Biochemist: The target is a DUF6438 domain-containing protein from Sphingomonadaceae.

Target sequence: MKKSILAGLFLLGGCVTPESAAPPVEVIEYRTSACFGACPVYHIAVSSDGVVAWEGIQHVATSGRRQFVIQPREWEAFKAALAPYRPTGTQVYGSTPETCSGPIATDAPGVEIRWRDNDRDDYLNAYFGCDLEANRALYQALADAPDRLPLNLYIGR

Starting minibinder: MEIIEITPKELKELIEYIRKNGYSVAIDPKSEDGKELNLYILKPDPSGKVPDIIDRIRVRLIEE

Backbone model:
Amino acid sequence: MKKSILAGLFLLGGCVTPESAAPPVEVIEYRTSACFGACPVYHIAVSSDGVVAWEGIQHVATSGRRQFVIQPREWEAFKAALAPYRPTGTQVYGSTPETCSGPIATDAPGVEIRWRDNDRDDYLNAYFGCDLEANRALYQALADAPDRLPLNLYIGR
Amino acid sequence: MEIIEITPKELKELIEYIRKNGYSVAIDPKSEDGKELNLYILKPDPSGKVPDIIDRIRVRLIEE
């Protein structure tokens, strides 16, 4: 019966648009600070879709704003390198007694990291002069995380 | 470790001298009276990552 062929119209009558929305975009912002010396000062925003927004500020090979694309595995490696240190909400290793429970050096560099997705917005500020003897392993892991990204031509190694 | 006796003015001058030479200093109190301090001397990392603790100086504060 050609009337059963109109059963195919059930398929056409439905909204056949993809039922899944695009994956939520995750963004990790990573910002270095100045130090006493020629520390590279830059900001990056690294998106889960592989877009990187670069801003070179001081002591870098590429000054100003650039945008480029990274591989999915580079995103995953960068995210994974930082994941163990992602706080719930806000964590600060700062330069004051209120924000640092140990000895405080002056003129050290630091990093600020912000993780944003649909559900969370988490922030870590790590001043490397805060109790460096106790926190060296943490600070080194944070400082090394950008090595997972193809930044050599931007930083100037 | 040898403890160096130093006035507060001399301590300020020592810290300024270390910083003028491109190092950072962290102060760690070691006695309840606040007069014994460790000074940690930090050398900047050339690539701008984590500095190194390259020396420790124990001082005792004495009056001017």
């Amino acid at each position: 019966m050609k009337k059963s062929i109109l059963a195919g119209l059930f398929l056409l009558g439905g909204c056949v648009t993809p039922e899944s929305a695009a994956p939520p975009v995750e963004v990790i912002e990573y910002r270095t600070s100045a130090c006493f010396g020629a520390c590279p000062v830059y900001h990056i925003a690294v998106s889960s879709d592989g877009v990187v927004a670069w801003e070179g500020i001081q002591h870098v090979a590429t000054s100003g704003r650039r945008q480029f694309v990274i591989q999915p595995r580079e995103w995953e490696a960068f995210k994974a390198a930082l994941a163990p240190y992602r706080p719930t909400g806000t964590q600060v290793y700062g330069s004051t007694p209120e924000t640092c429970s140990g000895p405080i050096a002056t003129d050290a560099p630091g990093v600020e990291i912000r993780w944003r997705d649909n559900d969370r917005d988490d922030y870590l500020n790590a001043y490397f002069g805060c109790d460096l003897e106790a926190n060296r392993a943490l600070y080194q892991a944070l400082a090394d995380a950008p090595d997972r990204l193809p930044l050599n031509l931007y930083i100037g190694r | 470790m040898e403890i160096i006796e130093i006035t507060p003015k001399e301590l300020k001058e020592l810290i300024e001298y270390i910083r003028k030479n491109g190092y950072s200093v962290a102060i760690d109190p070691k006695s309840e009276d606040g007069k014994e301090l460790n000074l940690y001397i930090l050398k900047p990392d050339p690539s701008g990552k984590v500095p190194d603790i390259i020396d420790r100086i124990r001082v005792r504060l004495i009056e001017e």

Structural biologist: Nothing here is measured in a lab: the structures are computed, and each effect is judged from a prediction of the interface.

Biochemist: What does Ser24Ala do? The binder's Ser24, on its second strand, hydrogen-bonds to the backbone of target Thr106.

Structural biologist: The variant is predicted to bind more weakly than the starting design, our reference. Alanine only grazes Thr106, and without a hydroxyl it cannot make that bond, which probably explains the loss.

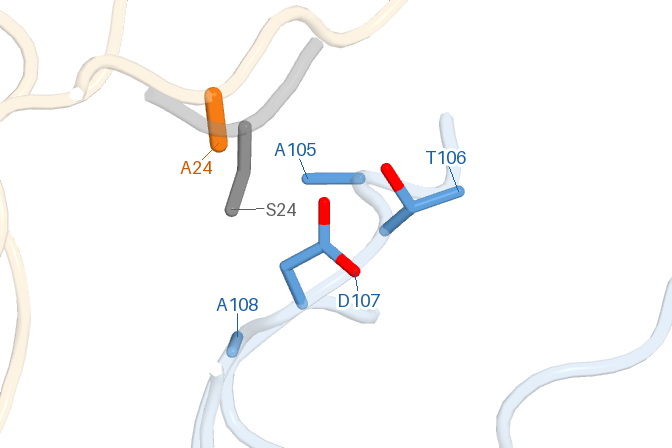
Close-up of Ser24Ala near target Thr106 and Asp107, with the old side chain gray, the new one orange and target residues blue. Only one of the repeated predictions is pictured each time, with dashes for its possible hydrogen bonds; the text counts only contacts that most of the models share.

Biochemist: And Leu42Arg, on the binder's third strand, where leucine rests against target Leu132?

Structural biologist: It is far less likely to bind, by the model. No reliable pose emerges, so its contacts are unknown. A long, charged side chain presumably suits this hydrophobic spot poorly.

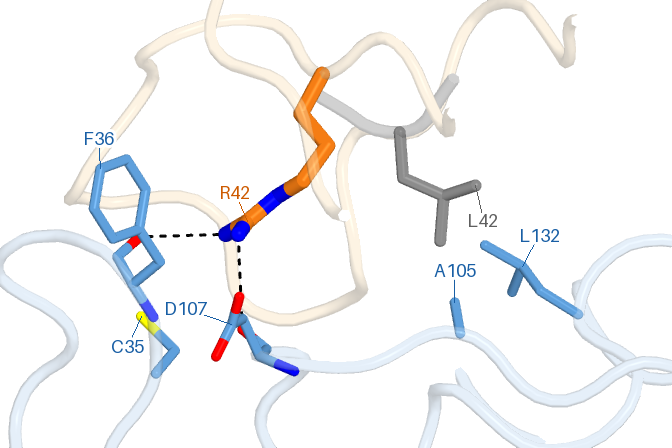
Close-up of Leu42Arg with target Phe36, Ala105, Asp107 and Leu132.

Biochemist: Arg19, in the binder's first helix, forms a salt bridge with target Asp107. How does Arg19Ser fare?

Structural biologist: It is level with the reference in silico and is not kept. Serine loses the bridge and just brushes target Phe36, while binder Pro51 gains contact with target Leu132. The bridge seems dispensable.

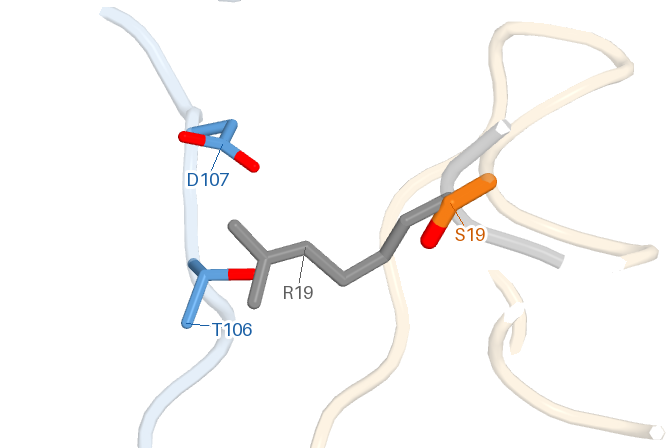
Close-up of Arg19Ser with target Thr106 and Asp107.

Biochemist: What about Pro44Gly? That binder loop proline has only a glancing contact with target Phe36.

Structural biologist: The edit is predicted to destabilize the complex greatly. Glycine makes no lasting target contact, though binder Tyr40 gains a hydrogen bond to target Glu133. Those changes hardly explain so large a drop. Perhaps proline's rigid ring holds the loop in shape.

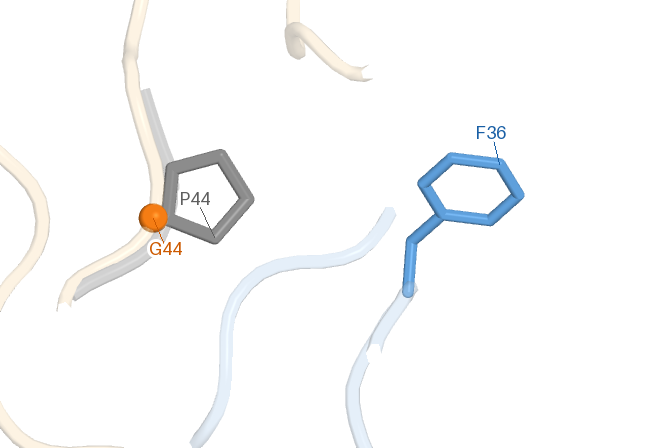
Close-up of Pro44Gly with target Phe36.

Biochemist: Back at the binder arginine that pairs with target Asp107, what happens with Arg19Lys?

Structural biologist: Predicted binding is about the same, and arginine stays. Lysine keeps the charge but not the bridge, merely skimming target Phe36 and Thr106. As with serine, this suggests the pairing adds little.

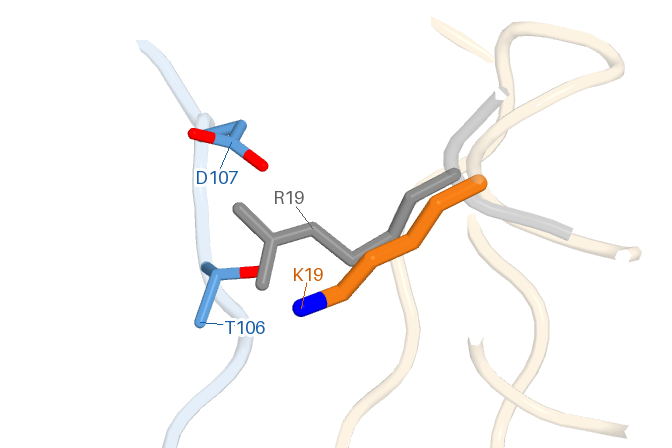
Close-up of Arg19Lys with target Thr106 and Asp107.

Biochemist: Binder Val50 sits in a loop, nestled against target Phe128, Tyr139 and Gln140. What does Val50Ile give?

Structural biologist: A variant predicted to bind much more weakly. Isoleucine keeps those neighbors and also reaches target Leu132 and Arg136. Meanwhile binder Pro51 gains contact with Leu132 and binder Ile53 loses it. The site may be too snug for an extra carbon, so added contacts need not mean a better fit.

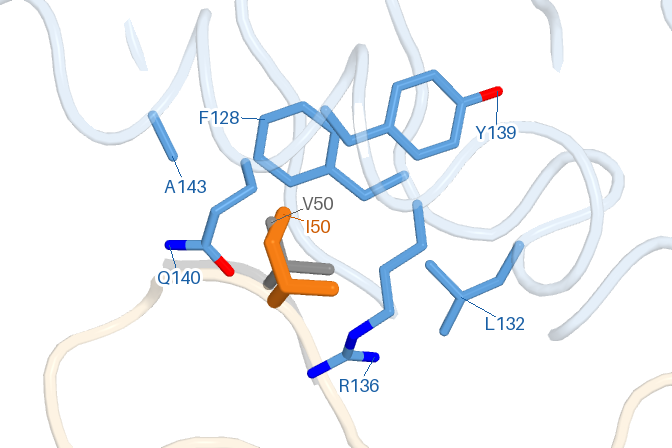
Close-up of Val50Ile with target Phe128, Leu132, Arg136, Tyr139 and Gln140.

Biochemist: And Lys49Gln next door? The binder's lysine lies against target Ala143 and forms salt bridges with Asp144 and Asp147, although the target's positive Arg157 is close.

Structural biologist: It underperforms badly in silico, with no trustworthy pose to inspect. Neutral glutamine cannot form salt bridges, so the likely cause is losing the charge that matches the two aspartates.

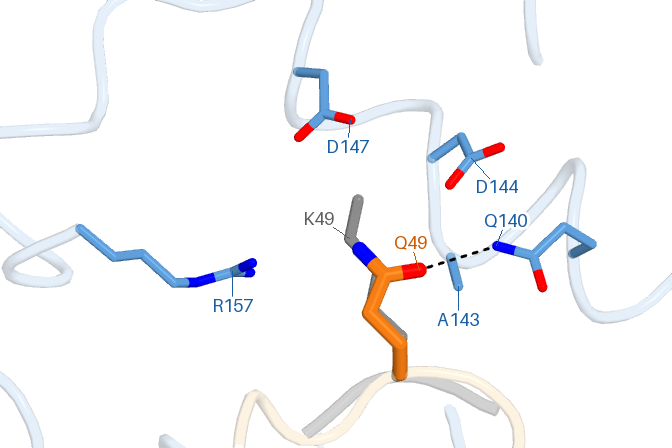
Close-up of Lys49Gln with target Ala143, Asp144, Asp147 and Arg157.

Biochemist: In the same binder loop, the backbone of Pro51 hydrogen-bonds to target Arg136. How does Pro51Phe compare?

Structural biologist: By the model, it is less likely to bind. The backbone bond survives, the ring meets target Asp107, Ala108 and Pro109, and binder Asp45 gains a salt bridge with Arg136. However, binder Leu42 loses its contact with target Leu132. That loss, or a looser loop, may outweigh the gains.

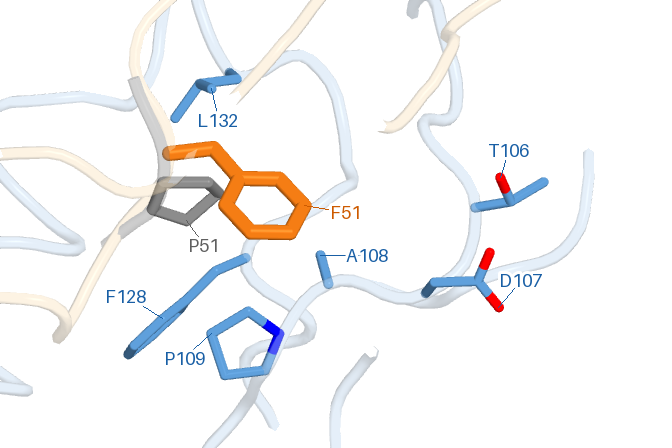
Close-up of Pro51Phe with target Asp107, Ala108, Pro109 and Leu132.

Biochemist: What of Ser31Asp, in the binder's second helix, where serine has no stable contact with the target?

Structural biologist: It outperforms the reference in silico and takes its place. Aspartate has no stable target contact either, so the interface offers no explanation. A negative charge near the start of a helix can steady it, but that is a guess here.

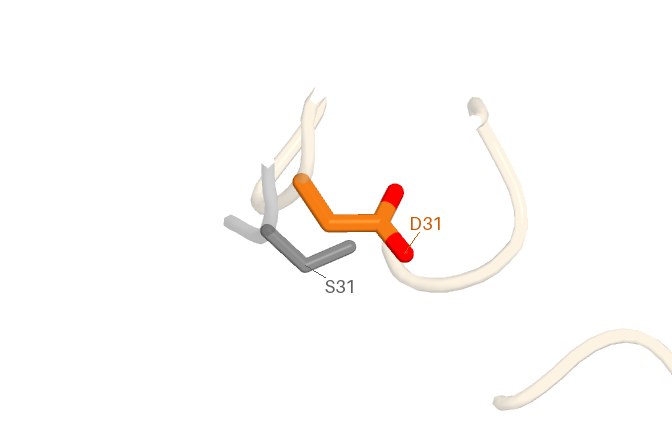
Close-up of Ser31Asp, with no target residue near enough to be drawn.

Biochemist: With Asp31 in place, what does Ile27Tyr do? This binder loop isoleucine lightly brushes target Pro103 and Ile104.

Structural biologist: The variant is predicted to bind more tightly and becomes the reference. Tyr27 makes a backbone-to-backbone hydrogen bond with Ile104. Binder Ala26 now lies against target Pro103 and Ile104, and binder Asp28 against target Gly102. In exchange, binder Val25 loses its backbone bond to target Thr106, and binder Leu42 its contact with target Ala105. Since the new bond uses the main chain, tyrosine probably helps by changing how this segment sits along the target loop.

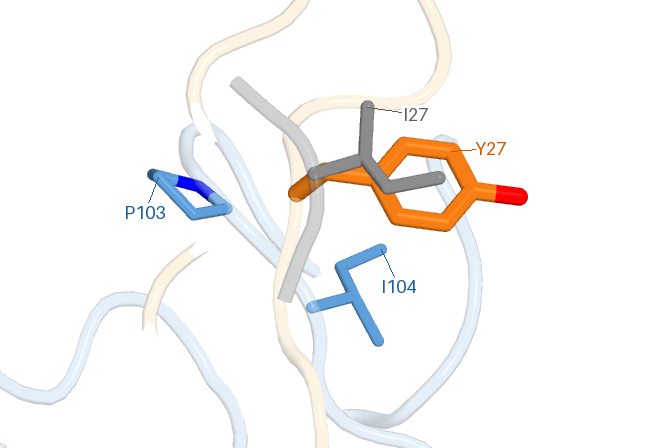
Close-up of Ile27Tyr with target Pro103 and Ile104.

Biochemist: On the binder's third strand, Tyr40 leans on target Pro103. How about Tyr40Gln?

Structural biologist: This edit is predicted to stabilize the complex, and it joins Asp31 and Tyr27 in the reference. Glutamine still leans on Pro103, so the contacts leave the gain unexplained. A slimmer, more flexible side chain may simply fit more easily.

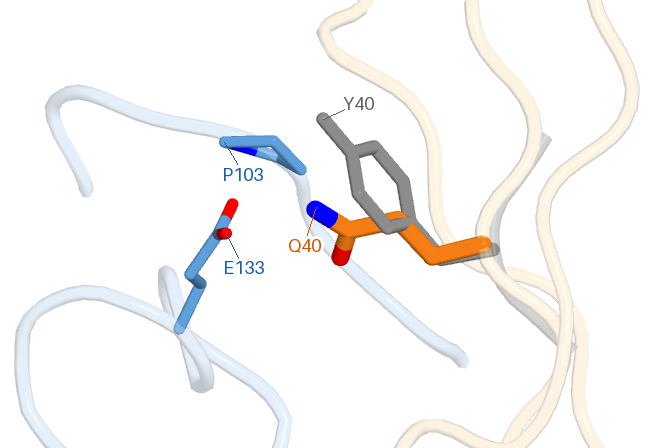
Close-up of Tyr40Gln with target Pro103 and Glu133.

Biochemist: And Arg56Ser, on the binder's fourth strand, where arginine forms a salt bridge with target Glu133?

Structural biologist: The model finds it about as likely to bind, so the reference stands. Serine makes no persistent target contact. This bridge apparently contributes little, perhaps because water competes for both charges.

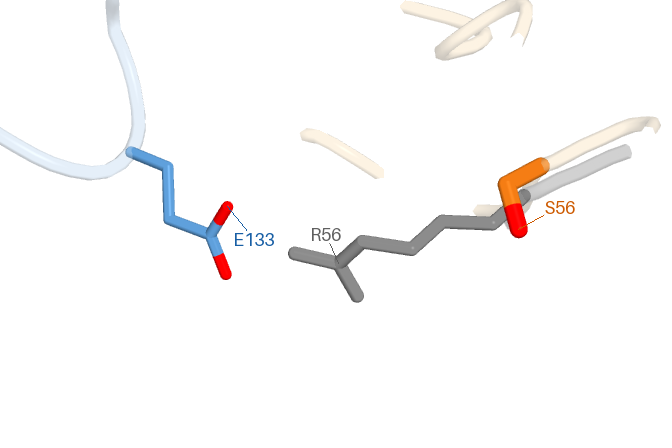
Close-up of Arg56Ser with target Glu133.

Biochemist: Returning to the binder valine against target Phe128, Tyr139 and Gln140, what does Val50Lys do?

Structural biologist: It underperforms in silico. Lysine keeps those contacts and hydrogen-bonds to Gln140, but brings its positive charge up against target Arg136. Binder Pro51 loses its backbone bond to that arginine, and binder Asp52 its salt bridge with it. Repulsion may add to a size problem, since both replacements are larger than valine.

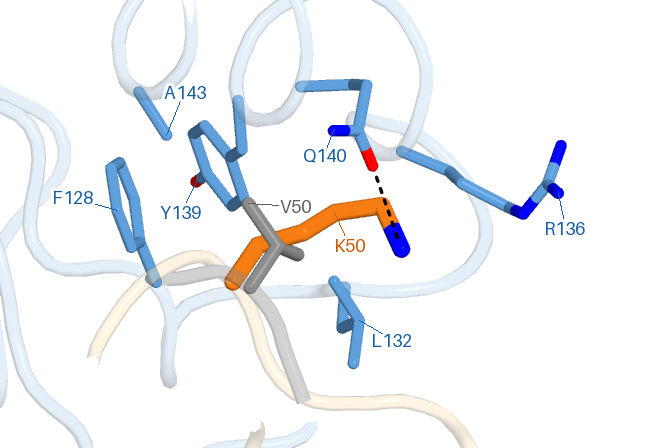
Close-up of Val50Lys with target Phe128, Arg136, Tyr139 and Gln140.

Biochemist: Binder Asp28, in a loop, rests on target Gly102 and Pro103. What is the result of Asp28Asn?

Structural biologist: Predicted stability is essentially unchanged, and the edit is set aside. Asparagine keeps the Gly102 contact but not the one with Pro103. Neither that contact nor the negative charge appears essential.

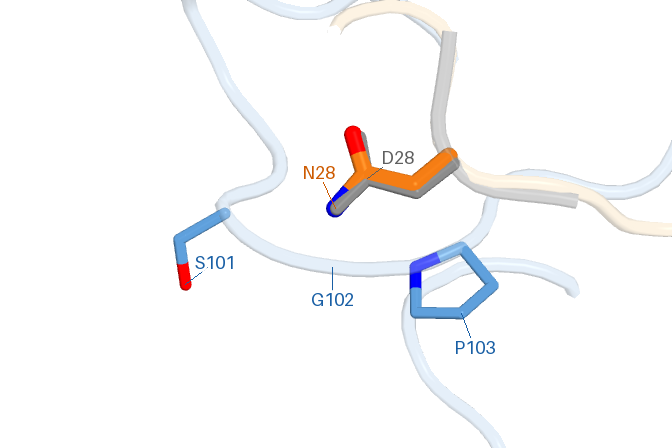
Close-up of Asp28Asn with target Gly102 and Pro103.

Biochemist: What about Lys49Val, at the binder lysine that touches target Ala143 and pairs with Asp144 and Asp147?

Structural biologist: Weaker binding is predicted. Valine has only faint contacts with target Cys39, Pro109 and Ala143, and both salt bridges are gone. Two uncharged replacements, one polar and one hydrophobic, now point to the positive charge as what matters.

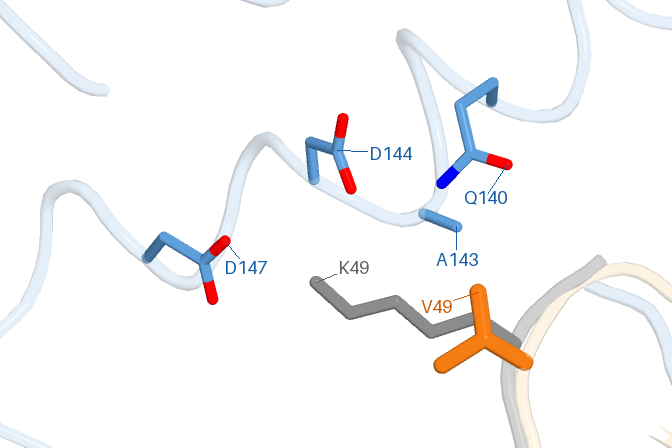
Close-up of Lys49Val with target Ala143, Asp144 and Asp147.

Biochemist: Ile53, on the binder's fourth strand, presses against target Leu132 and Glu133. How does Ile53Asn fare?

Structural biologist: It is predicted to destabilize the complex. Asparagine only grazes target Glu133 and Arg136, and a new hydrogen bond from binder Gln40 to Glu133 does not make up the difference. As position 42 also suggests, Leu132 seems to prefer hydrophobic partners.

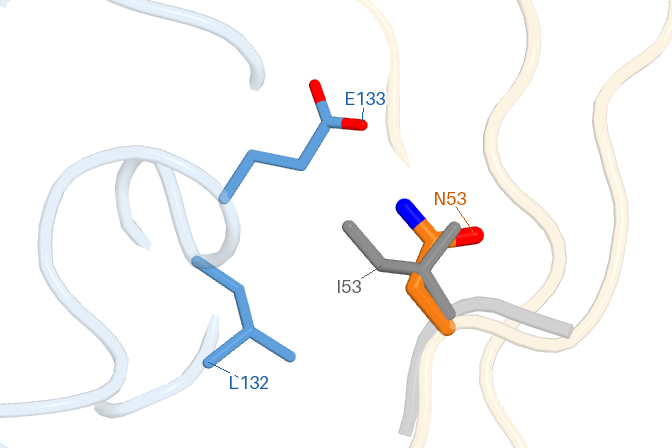
Close-up of Ile53Asn with target Leu132 and Glu133.

Biochemist: And Ser47Ala, where the binder's loop serine just brushes target Pro40?

Structural biologist: It neither outperforms nor underperforms in silico, so serine stays. Alanine has marginal contacts with target Pro40 and Arg157, and the hydroxyl seems to matter little.

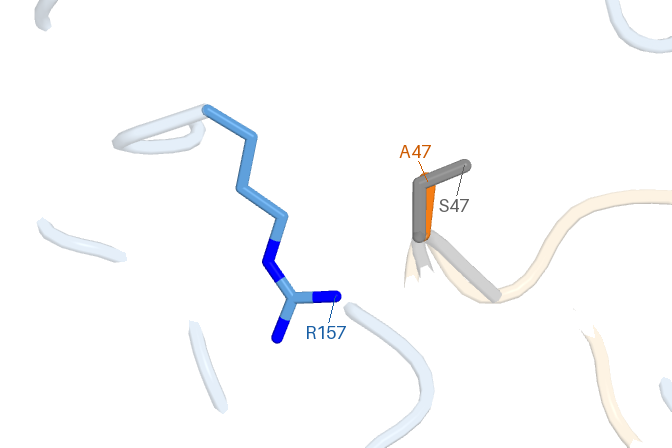
Close-up of Ser47Ala with target Arg157.

Biochemist: Which design is best overall?

Structural biologist: The one carrying Ile27Tyr + Ser31Asp + Tyr40Gln. It is predicted to bind far more tightly than the starting design, and its interface is modelled with confidence.

Final minibinder: MEIIEITPKELKELIEYIRKNGYSVAYDPKDEDGKELNLQILKPDPSGKVPDIIDRIRVRLIEE

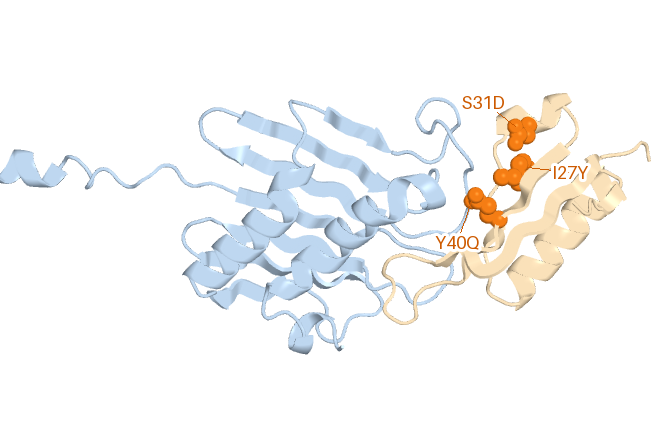
The whole final complex, with the target pale blue, the binder pale orange and the side chains that differ from the start as orange spheres.

Biochemist: So what does this target want from a binder?

Structural biologist: The predictions favor gripping two regions. On the target's helical face, they favor a positive lysine at binder position 49 for Asp144 and Asp147, a compact valine at 50 against Phe128, Tyr139 and Gln140, and hydrophobic side chains at 42 and 53 around Leu132. Along the target loop from Gly102 to Thr106, they favor hydrogen bonds to the backbone, from the hydroxyl of binder Ser24 and the main chain of Tyr27, with glutamine rather than tyrosine at binder position 40.

Binder Pro44, Pro51 and Asp31 are also preferred, possibly for the shape they give the binder. The salt bridges from binder Arg19 and Arg56 look optional, as do the charge at 28 and the hydroxyl at 47. The predictions argue against neutralizing position 49, enlarging 50 or making it positive beside target Arg136, replacing those two prolines, and putting polar or charged side chains at 42 or 53.